Binder mutations against a bacterial DUF2442 domain-containing protein

The target is a bacterial DUF2442 domain-containing protein, with the sequence: MREYYDEKIKDIVFVASEIICAKSVEPLENYRLLITFSNCEKKVYDALALLEKPNFAPLKNKAFFNTARVECGTVVWNDELDLCPEDLWEKSKTI

The starting minibinder is: SAAMPTYREMQEAAERMSKGKDEFPMKFLVPVGDESPDAVLRMARKTAERLKREAGYRDFDVAVSLTPRVVDGRDHHILTITMTRKPQ

All structures and binding outcomes here are computed predictions, not measurements.

Do Thr6Ser and Lys46Arg help or harm predicted binding? The binder's Thr6 rests against target Glu86, while its Lys46, on the second helix, lies against target Cys72 and Thr74 and forms a salt bridge with Asp82. The pair is predicted to help, and this variant becomes the working design. Ser6 still touches target Glu86, and Arg46 bridges to target Glu71 as well as Asp82. Arginine's broad charged tip plausibly suits this acidic patch, though either mutation could contribute.

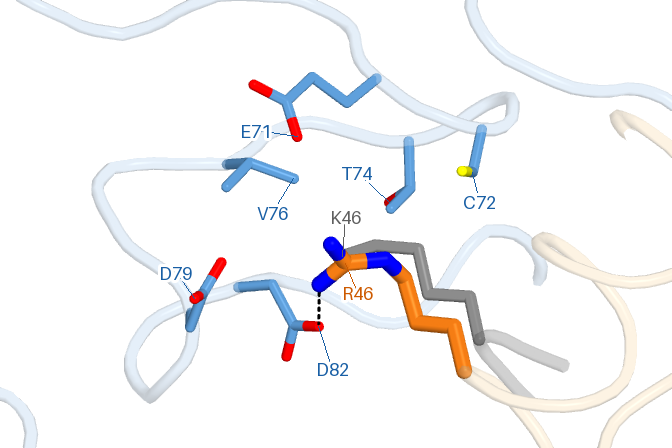
Lys46Arg, with the old side chain gray, the new one orange, and target residues including Glu71, Asp79 and Asp82 blue. In every panel, a dashed line is a polar contact in that particular model; the text goes by what most predictions agree on, which may be fewer bonds.

Would Ser1Gln, Glu9Gln and Glu12Ala make the binder better? Ser1 touches target Glu18 and makes a backbone hydrogen bond to Ser38. On the first helix, Glu9 hydrogen-bonds to target Ser17, and both glutamates touch target Met1. Probably not: predicted binding is about the same, so the working design stays. Gln1 trades its bond to target Ser38 for contact with Ile20, Gln9 adds a bond to the backbone of target Val15, and Ala12 only grazes target Met1. Gains and losses may cancel.

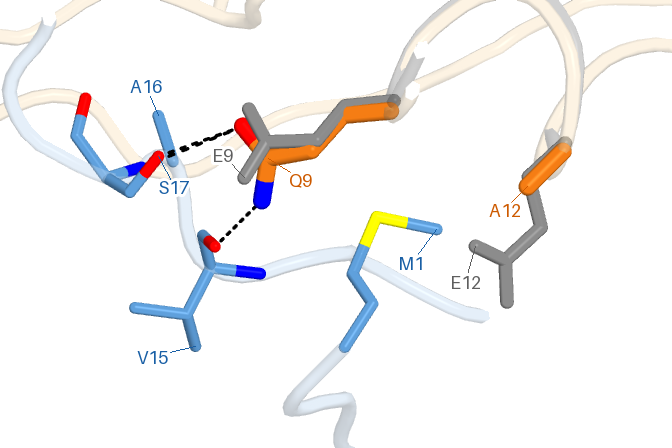
Glu9Gln and Glu12Ala beside target Met1, Val15 and Ser17.

How would modelled binding shift with Ser1Gln and Arg8Asp? Ser1 meets target Glu18 and Ser38, and Arg8, on the first helix, forms salt bridges with target Glu86 and Glu90. Binding is predicted to weaken sharply. Gln1 keeps only target Glu18, Asp8 has no lasting contact, and the backbone bond from binder Ala2 to target Ile19 disappears. Since Ser1Gln was tolerated in the previous variant, the likelier cause is putting a negative charge beside the target's glutamates.

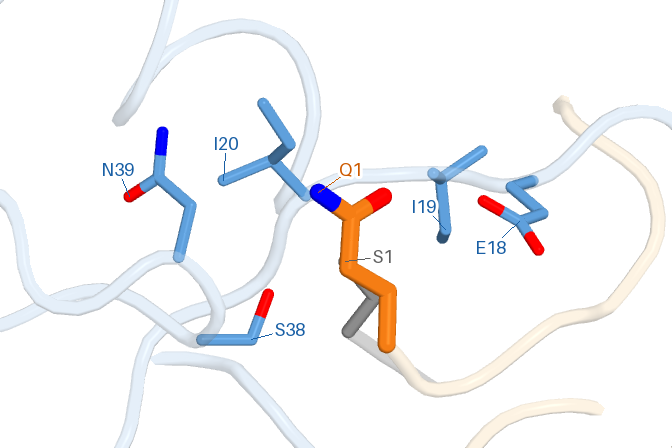
Ser1Gln near target Glu18, Ile20 and Ser38.

Would skipping Leu29Gln with Arg53Phe mean missing a better binder? Leu29, on the second strand, packs against target Tyr4 and pairs with the backbone of Phe14 and Ala16. Arg53, on the second helix, bridges to target Asp82. No, predicted binding declines. Gln29 hydrogen-bonds to target Tyr4 but loses the pairing with Ala16, and Phe53 finds no partner. An uncharged ring cannot replace a salt bridge, and the looser strand pairing may add to the cost.

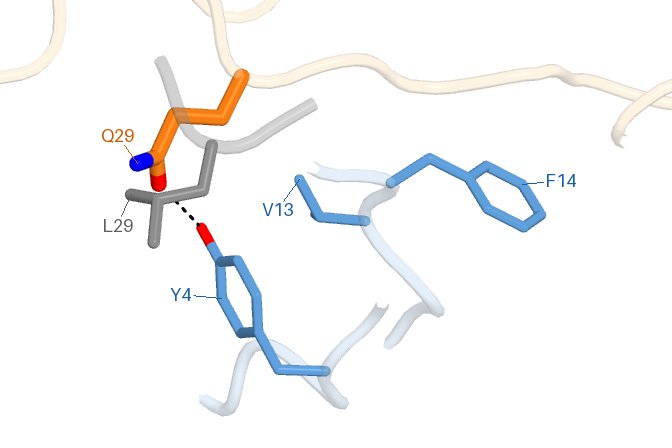
Leu29Gln beside target Tyr4, Val13 and Phe14.

After Ala3Val, Glu9Gln and Val70Gln, how does the binder compare with the working design? Ala3 and Val70, on the first and third strands, make no lasting contact, while Glu9 meets target Met1 and Ser17. It is predicted to bind better and becomes the working design. Val3 packs against target Ala16, Ser17 and Glu18, Gln9 again reaches the backbone of target Val15, and Gln70 touches nothing. Binder Met4 also regains a backbone bond to target Ser17 that the first variant had lost. Branched valine favors strands and adds contact surface, so it may be steadying this edge, but its effect is not isolated.

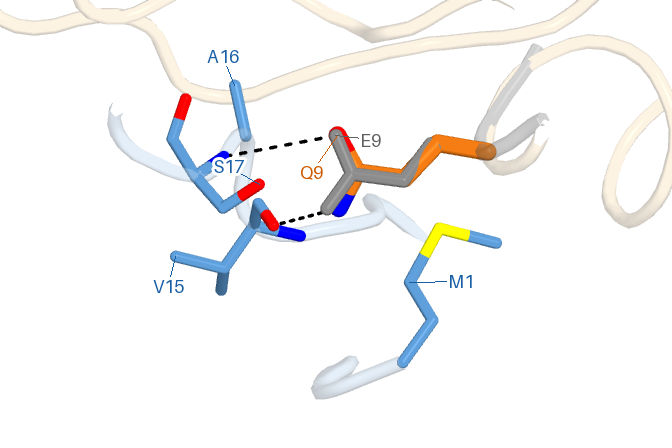
Glu9Gln beside target Met1, Val15, Ala16 and Ser17.

Which is predicted to bind more strongly, the working design or a variant with Ala2Tyr and Arg46Lys? Ala2 pairs with the backbone of target Ile19, and Arg46 now bridges to target Glu71, Asp79 and Asp82 while lying against Val76. The working design is predicted to be stronger. Tyr2 keeps the pairing and adds packing on target Ile19, Cys21, Cys72 and Gly73, but Lys46 retains only target Asp82. The shrunken charge network is a plausible cause, although the bulky tyrosine may share the blame.

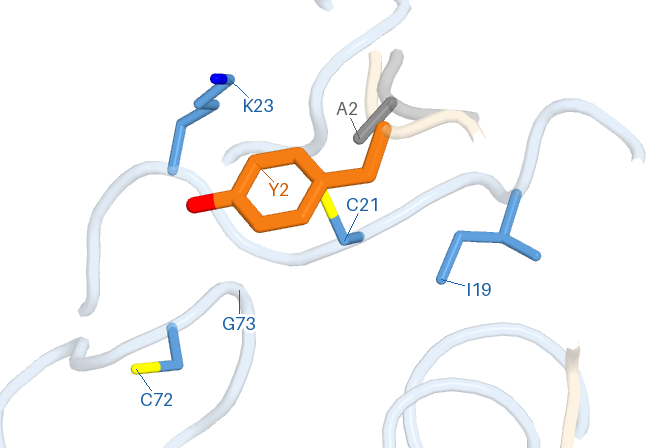
Ala2Tyr among target Ile19, Cys21, Cys72 and Gly73.

Is computed binding helped or harmed by Ala2Asn, Gln9Glu and Arg69His? Ala2 pairs with target Ile19, Gln9 bonds to target Val15 and Ser17, and Arg69, on the third strand, bridges to target Asp6 while sitting near the like-charged Lys8. The prediction is substantial harm. Asn2 keeps its pairing, Glu9 loses target Val15, and His69 has a hydrogen bond to target Asp6 in place of the salt bridge. Glutamate lacks glutamine's hydrogen-bond donor and histidine is mostly uncharged, so both may matter, but the mutations cannot be separated.

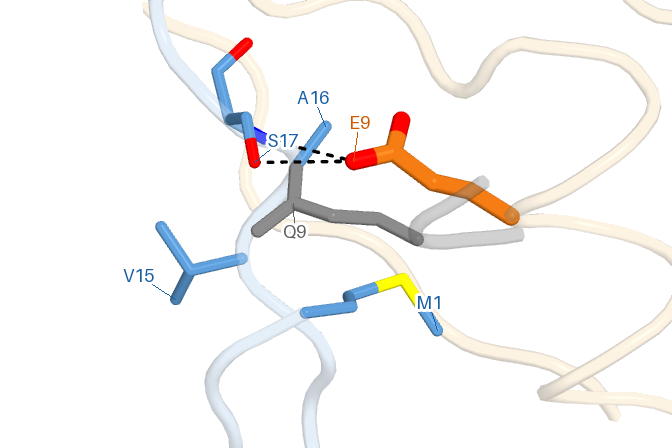
Gln9Glu near target Met1, Val15, Ala16 and Ser17.

Would Glu12Arg, Val32Leu and Ala55Gly improve the binder? Glu12 only brushes target Met1, and the loop residues Val32 and Ala55 have no lasting contact. Probably not, as predicted binding looks unchanged. Arg12 packs against target Met1, and the loop positions stay out of contact. Binder Gln9 loses its bonds to target Ser17, which may offset any gain.

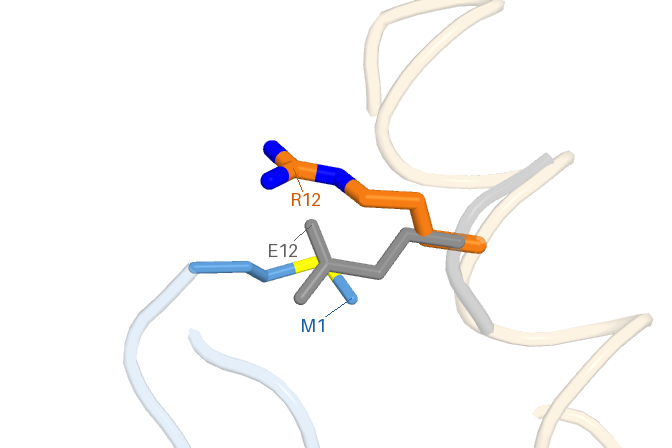
Glu12Arg beside target Met1.

What would Met4Pro and Arg46Lys do to modelled binding? Met4 pairs with the backbone of target Ser17, and Arg46 engages target Glu71, Asp79 and Asp82. Binding is expected to weaken greatly. Pro4 loses contact, Lys46 keeps a salt bridge only to target Asp82, and binder Ser1 lets go of target Glu18 and Ser38. Proline has no backbone NH to donate and fits poorly in strands, so it probably loosens the N-terminal segment, on top of any cost from lysine.

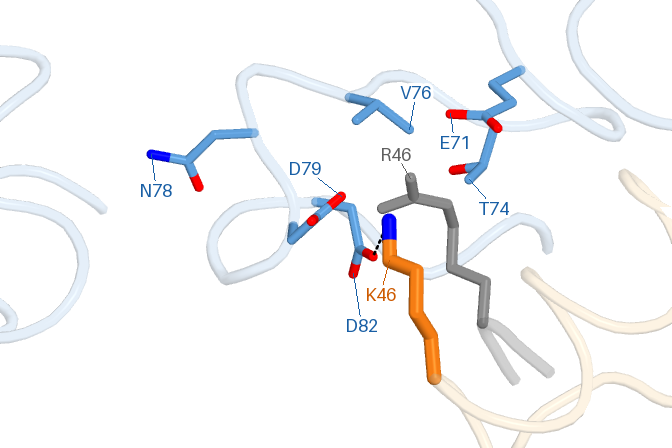
Arg46Lys facing target Glu71, Val76, Asp79 and Asp82.

Would leaving out a variant with Asp38Glu, Ala55Gly and Arg74Glu mean overlooking a better binder? These residues, on the second helix, a loop and the fourth strand, have no steady contact with the target. No, it is predicted to bind about the same. The replacements make no contact either, which probably explains why even a charge reversal passes unnoticed.

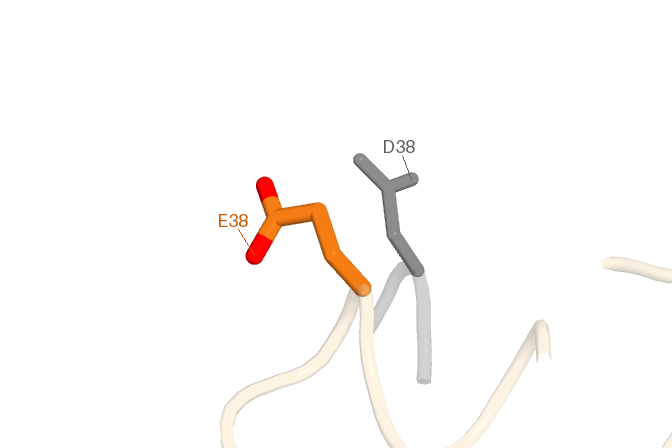
Asp38Glu, with no target residue close enough to draw.

How does the binder compare with the working design after Glu12Arg and Phe28Tyr? Glu12 grazes target Met1, and Phe28, on the second strand, packs against target Phe14. It is predicted to bind comparably. Arg12 only grazes target Met1 this time, and Tyr28 keeps the contact with target Phe14. The aromatic ring seems to be what counts, with the added hydroxyl finding no partner.

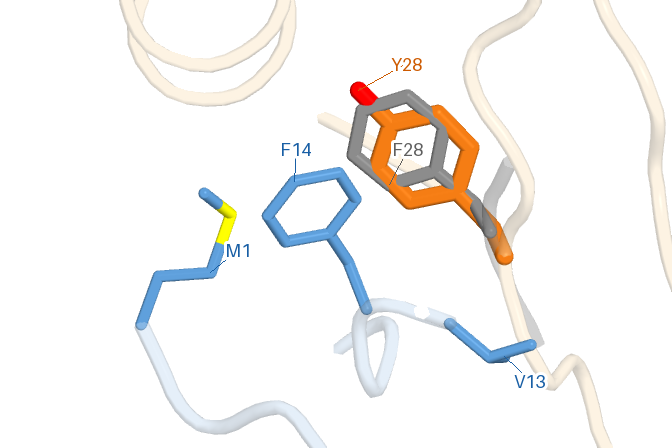
Phe28Tyr near target Met1, Val13 and Phe14.

Rank a variant carrying Val3Ala, Arg16Thr and Arg50Gln against the working design: which is expected to be stronger? Val3 covers target Ala16 to Glu18, and Arg16, on the first helix, bridges to target Glu3 and touches Phe14. Arg50, on the second helix, bridges to target Asp82, bonds to the backbone of Leu83 and touches Cys84. The working design is predicted to be far stronger. Ala3 and Gln50 lose contact, Thr16 keeps only target Phe14, and binder Ala2 and Met4 lose their strand pairing. Removing positive charges and strand packing together probably weakens several parts of the interface at once.

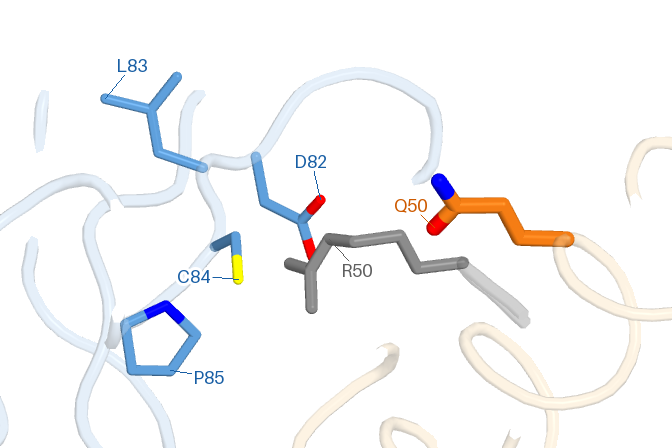
Arg50Gln near target Asp82, Leu83 and Cys84.

Do Glu12Arg and Glu49Asn help computed binding or harm it? Glu12 skims target Met1, and Glu49, on the second helix, has no lasting contact. They are predicted to help, and this variant becomes the working design. Arg12 packs against target Met1, Asn49 stays out of contact, and binder Arg53 gains contact with target Glu80. Glu12Arg brought no gain in its earlier combinations, so Glu49Asn or the pairing may matter. The contacts do not settle this, but shedding negative charge near an acidic target could be favorable.

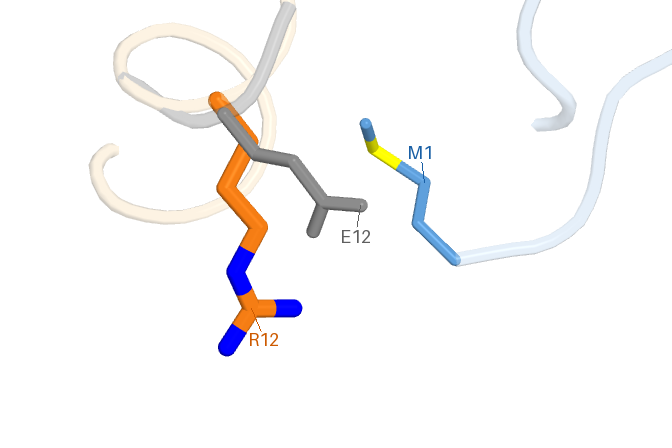
Glu12Arg next to target Met1.

Would Pro31Arg and Ser36Thr make a better binder? Neither Pro31, on the second strand, nor Ser36, in the following loop, holds a contact with the target. Probably not: predicted binding is much worse. Arg31 forms a salt bridge with target Glu18 and Thr36 touches nothing, while binder Ser1 and Ala2 lose contacts with target Glu18, Ser38 and Ile19. The arginine may displace the binder's N-terminus, or the proline may have been maintaining the local shape.

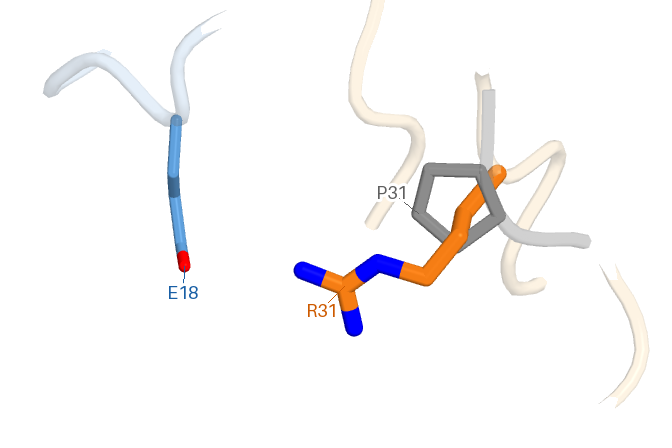
Pro31Arg near target Glu18, with the old binder laid onto the new pose.

How would modelled binding respond to Met4Pro, Glu35Val and Ala63Ser? Met4 pairs with target Ser17, whereas Glu35, in a loop, and Ala63, on the third strand, have no steady partner here. It is predicted to weaken sharply. Pro4 touches target Ala16 but loses the backbone bond, binder Ala2 comes unpaired from target Ile19, and Val35 and Ser63 make no contact. Both variants with Pro4 fare badly, which points to disruption of the first strand.

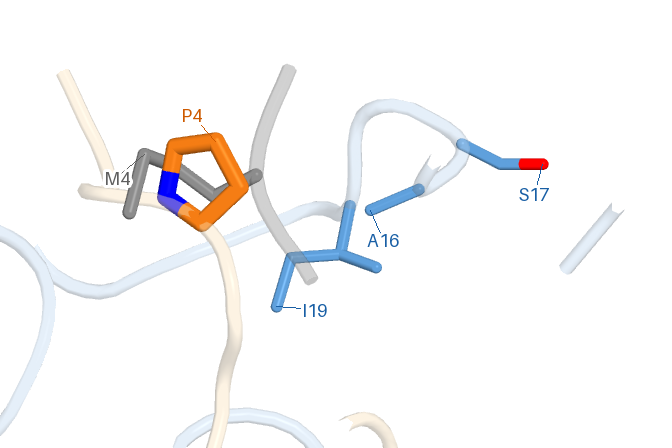
Met4Pro beside target Ala16, Ser17 and Ile19.

Would passing over Leu29Ser, Arg53Lys and Ile78Pro mean missing a binder predicted to be stronger? Leu29 packs against target Tyr4, Arg53 touches target Glu80 and bridges to Asp82, and Ile78, on the fourth strand, packs against target Ile9. No, binding is predicted to decline. Ser29 keeps its backbone pairing but loses target Tyr4, Lys53 only brushes target Asp79 and Glu80, and Pro78 loses contact. Lost hydrophobic packing and the missing salt bridge are both plausible causes.

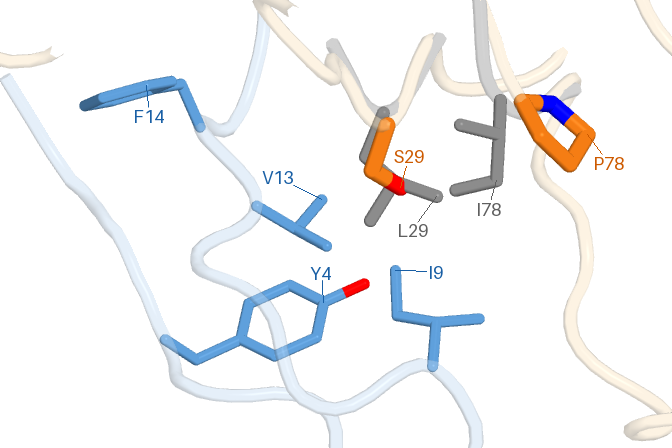
Leu29Ser and Ile78Pro near target Tyr4, Ile9, Val13 and Phe14.

With Ser36Thr and His76Tyr, how does the binder measure up to the working design? Ser36 and the fourth strand's His76 have no lasting target contact. Predicted binding is comparable, and neither replacement gains a partner. This tolerance of Thr36 suggests that Pro31Arg caused the earlier drop when the two came together.

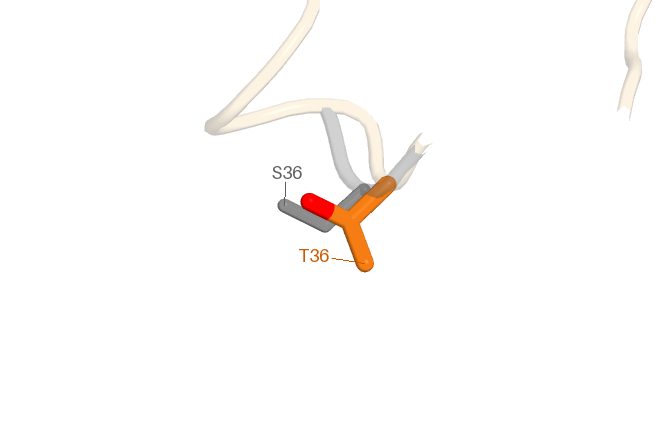
Ser36Thr, with no target residue near enough to show.

Which is expected to be the stronger binder, a variant with Thr47Asn and His76Tyr or the working design? Thr47, on the second helix, makes no steady contact, and neither does His76. The working design is predicted to be stronger. Asn47 just grazes target Pro85, and Tyr76 remains out of contact. Since Tyr76 was tolerated in the previous variant, Asn47 is the likelier cause. The contacts do not explain the loss, though asparagine could unsettle the helix beside binder Arg46 and Arg50.

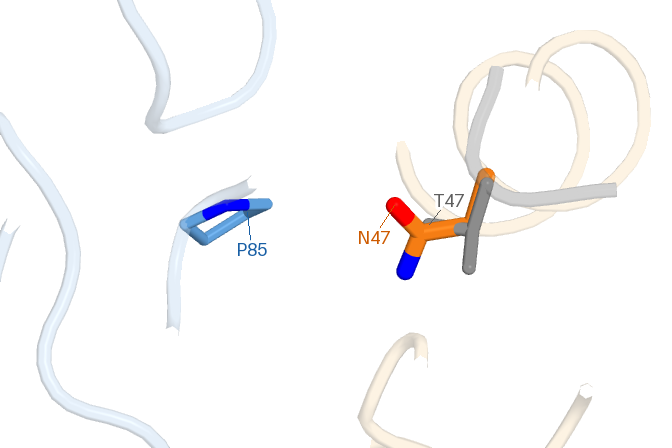
Thr47Asn near target Pro85.

Do Glu35Val and Arg58Lys help or harm? Both positions lie in loops, without steady target contact. Neither, really: predicted binding is about the same, and Val35 and Lys58 make no contact. Tolerance of Val35 further implicates Met4Pro in the variant they shared.

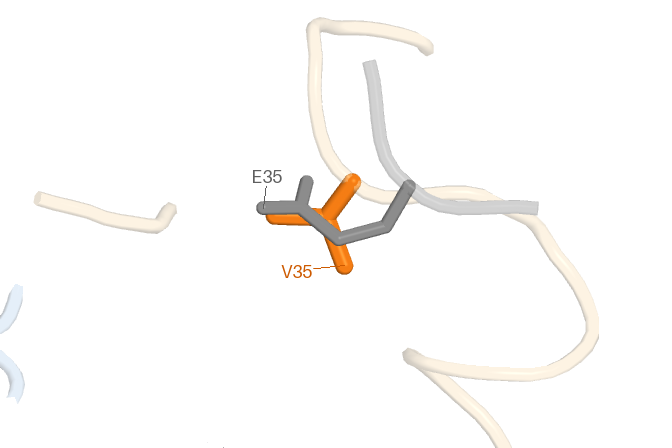
Glu35Val, with no target residue within drawing range.

The best design overall carries Ala3Val, Thr6Ser, Glu9Gln, Glu12Arg, Lys46Arg, Glu49Asn and Val70Gln. It has a confidently modelled interface and is predicted to bind far better than the start. Its sequence is: SAVMPSYRQMQRAAERMSKGKDEFPMKFLVPVGDESPDAVLRMARRTANRLKREAGYRDFDVAVSLTPRQVDGRDHHILTITMTRKPQ

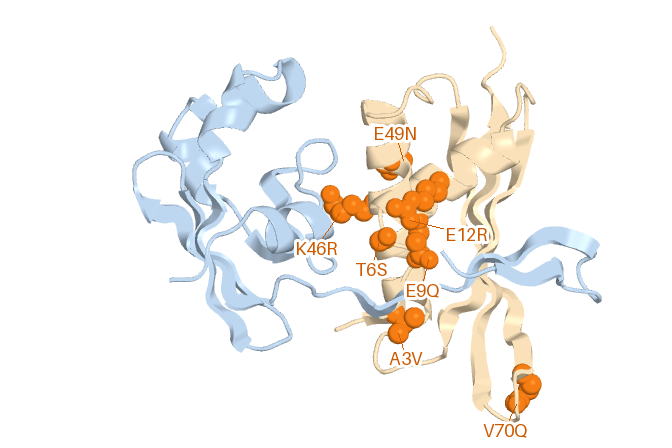
The final complex, with the target pale blue, the binder pale orange and the side chains that differ from the start as orange spheres.

The predictions favor a binder whose backbone pairs with the target from Phe14 to Ile19, using binder positions 2, 4, 27 and 29. Around that pairing they favor valine at 3, glutamine at 9 for target Val15 and Ser17, an aromatic ring at 28 for target Phe14, and hydrophobic side chains at 29 and 78 for target Tyr4 and Ile9. They also favor arginines facing the target's acidic residues: position 8 for Glu86 and Glu90, positions 46, 50 and 53 for the patch around Asp82, position 16 for Glu3 and position 69 for Asp6. Much of this rests on combined mutations, so individual contributions remain inferences.

The modelled results argue against proline at binder positions 4 or 78, an acid at 8, lysine for arginine at 46 or 53, arginine at 31 and asparagine at 47. Above all, they favor keeping the binder's N-terminal strand in place, since every large predicted loss comes with lost contacts at the N-terminus.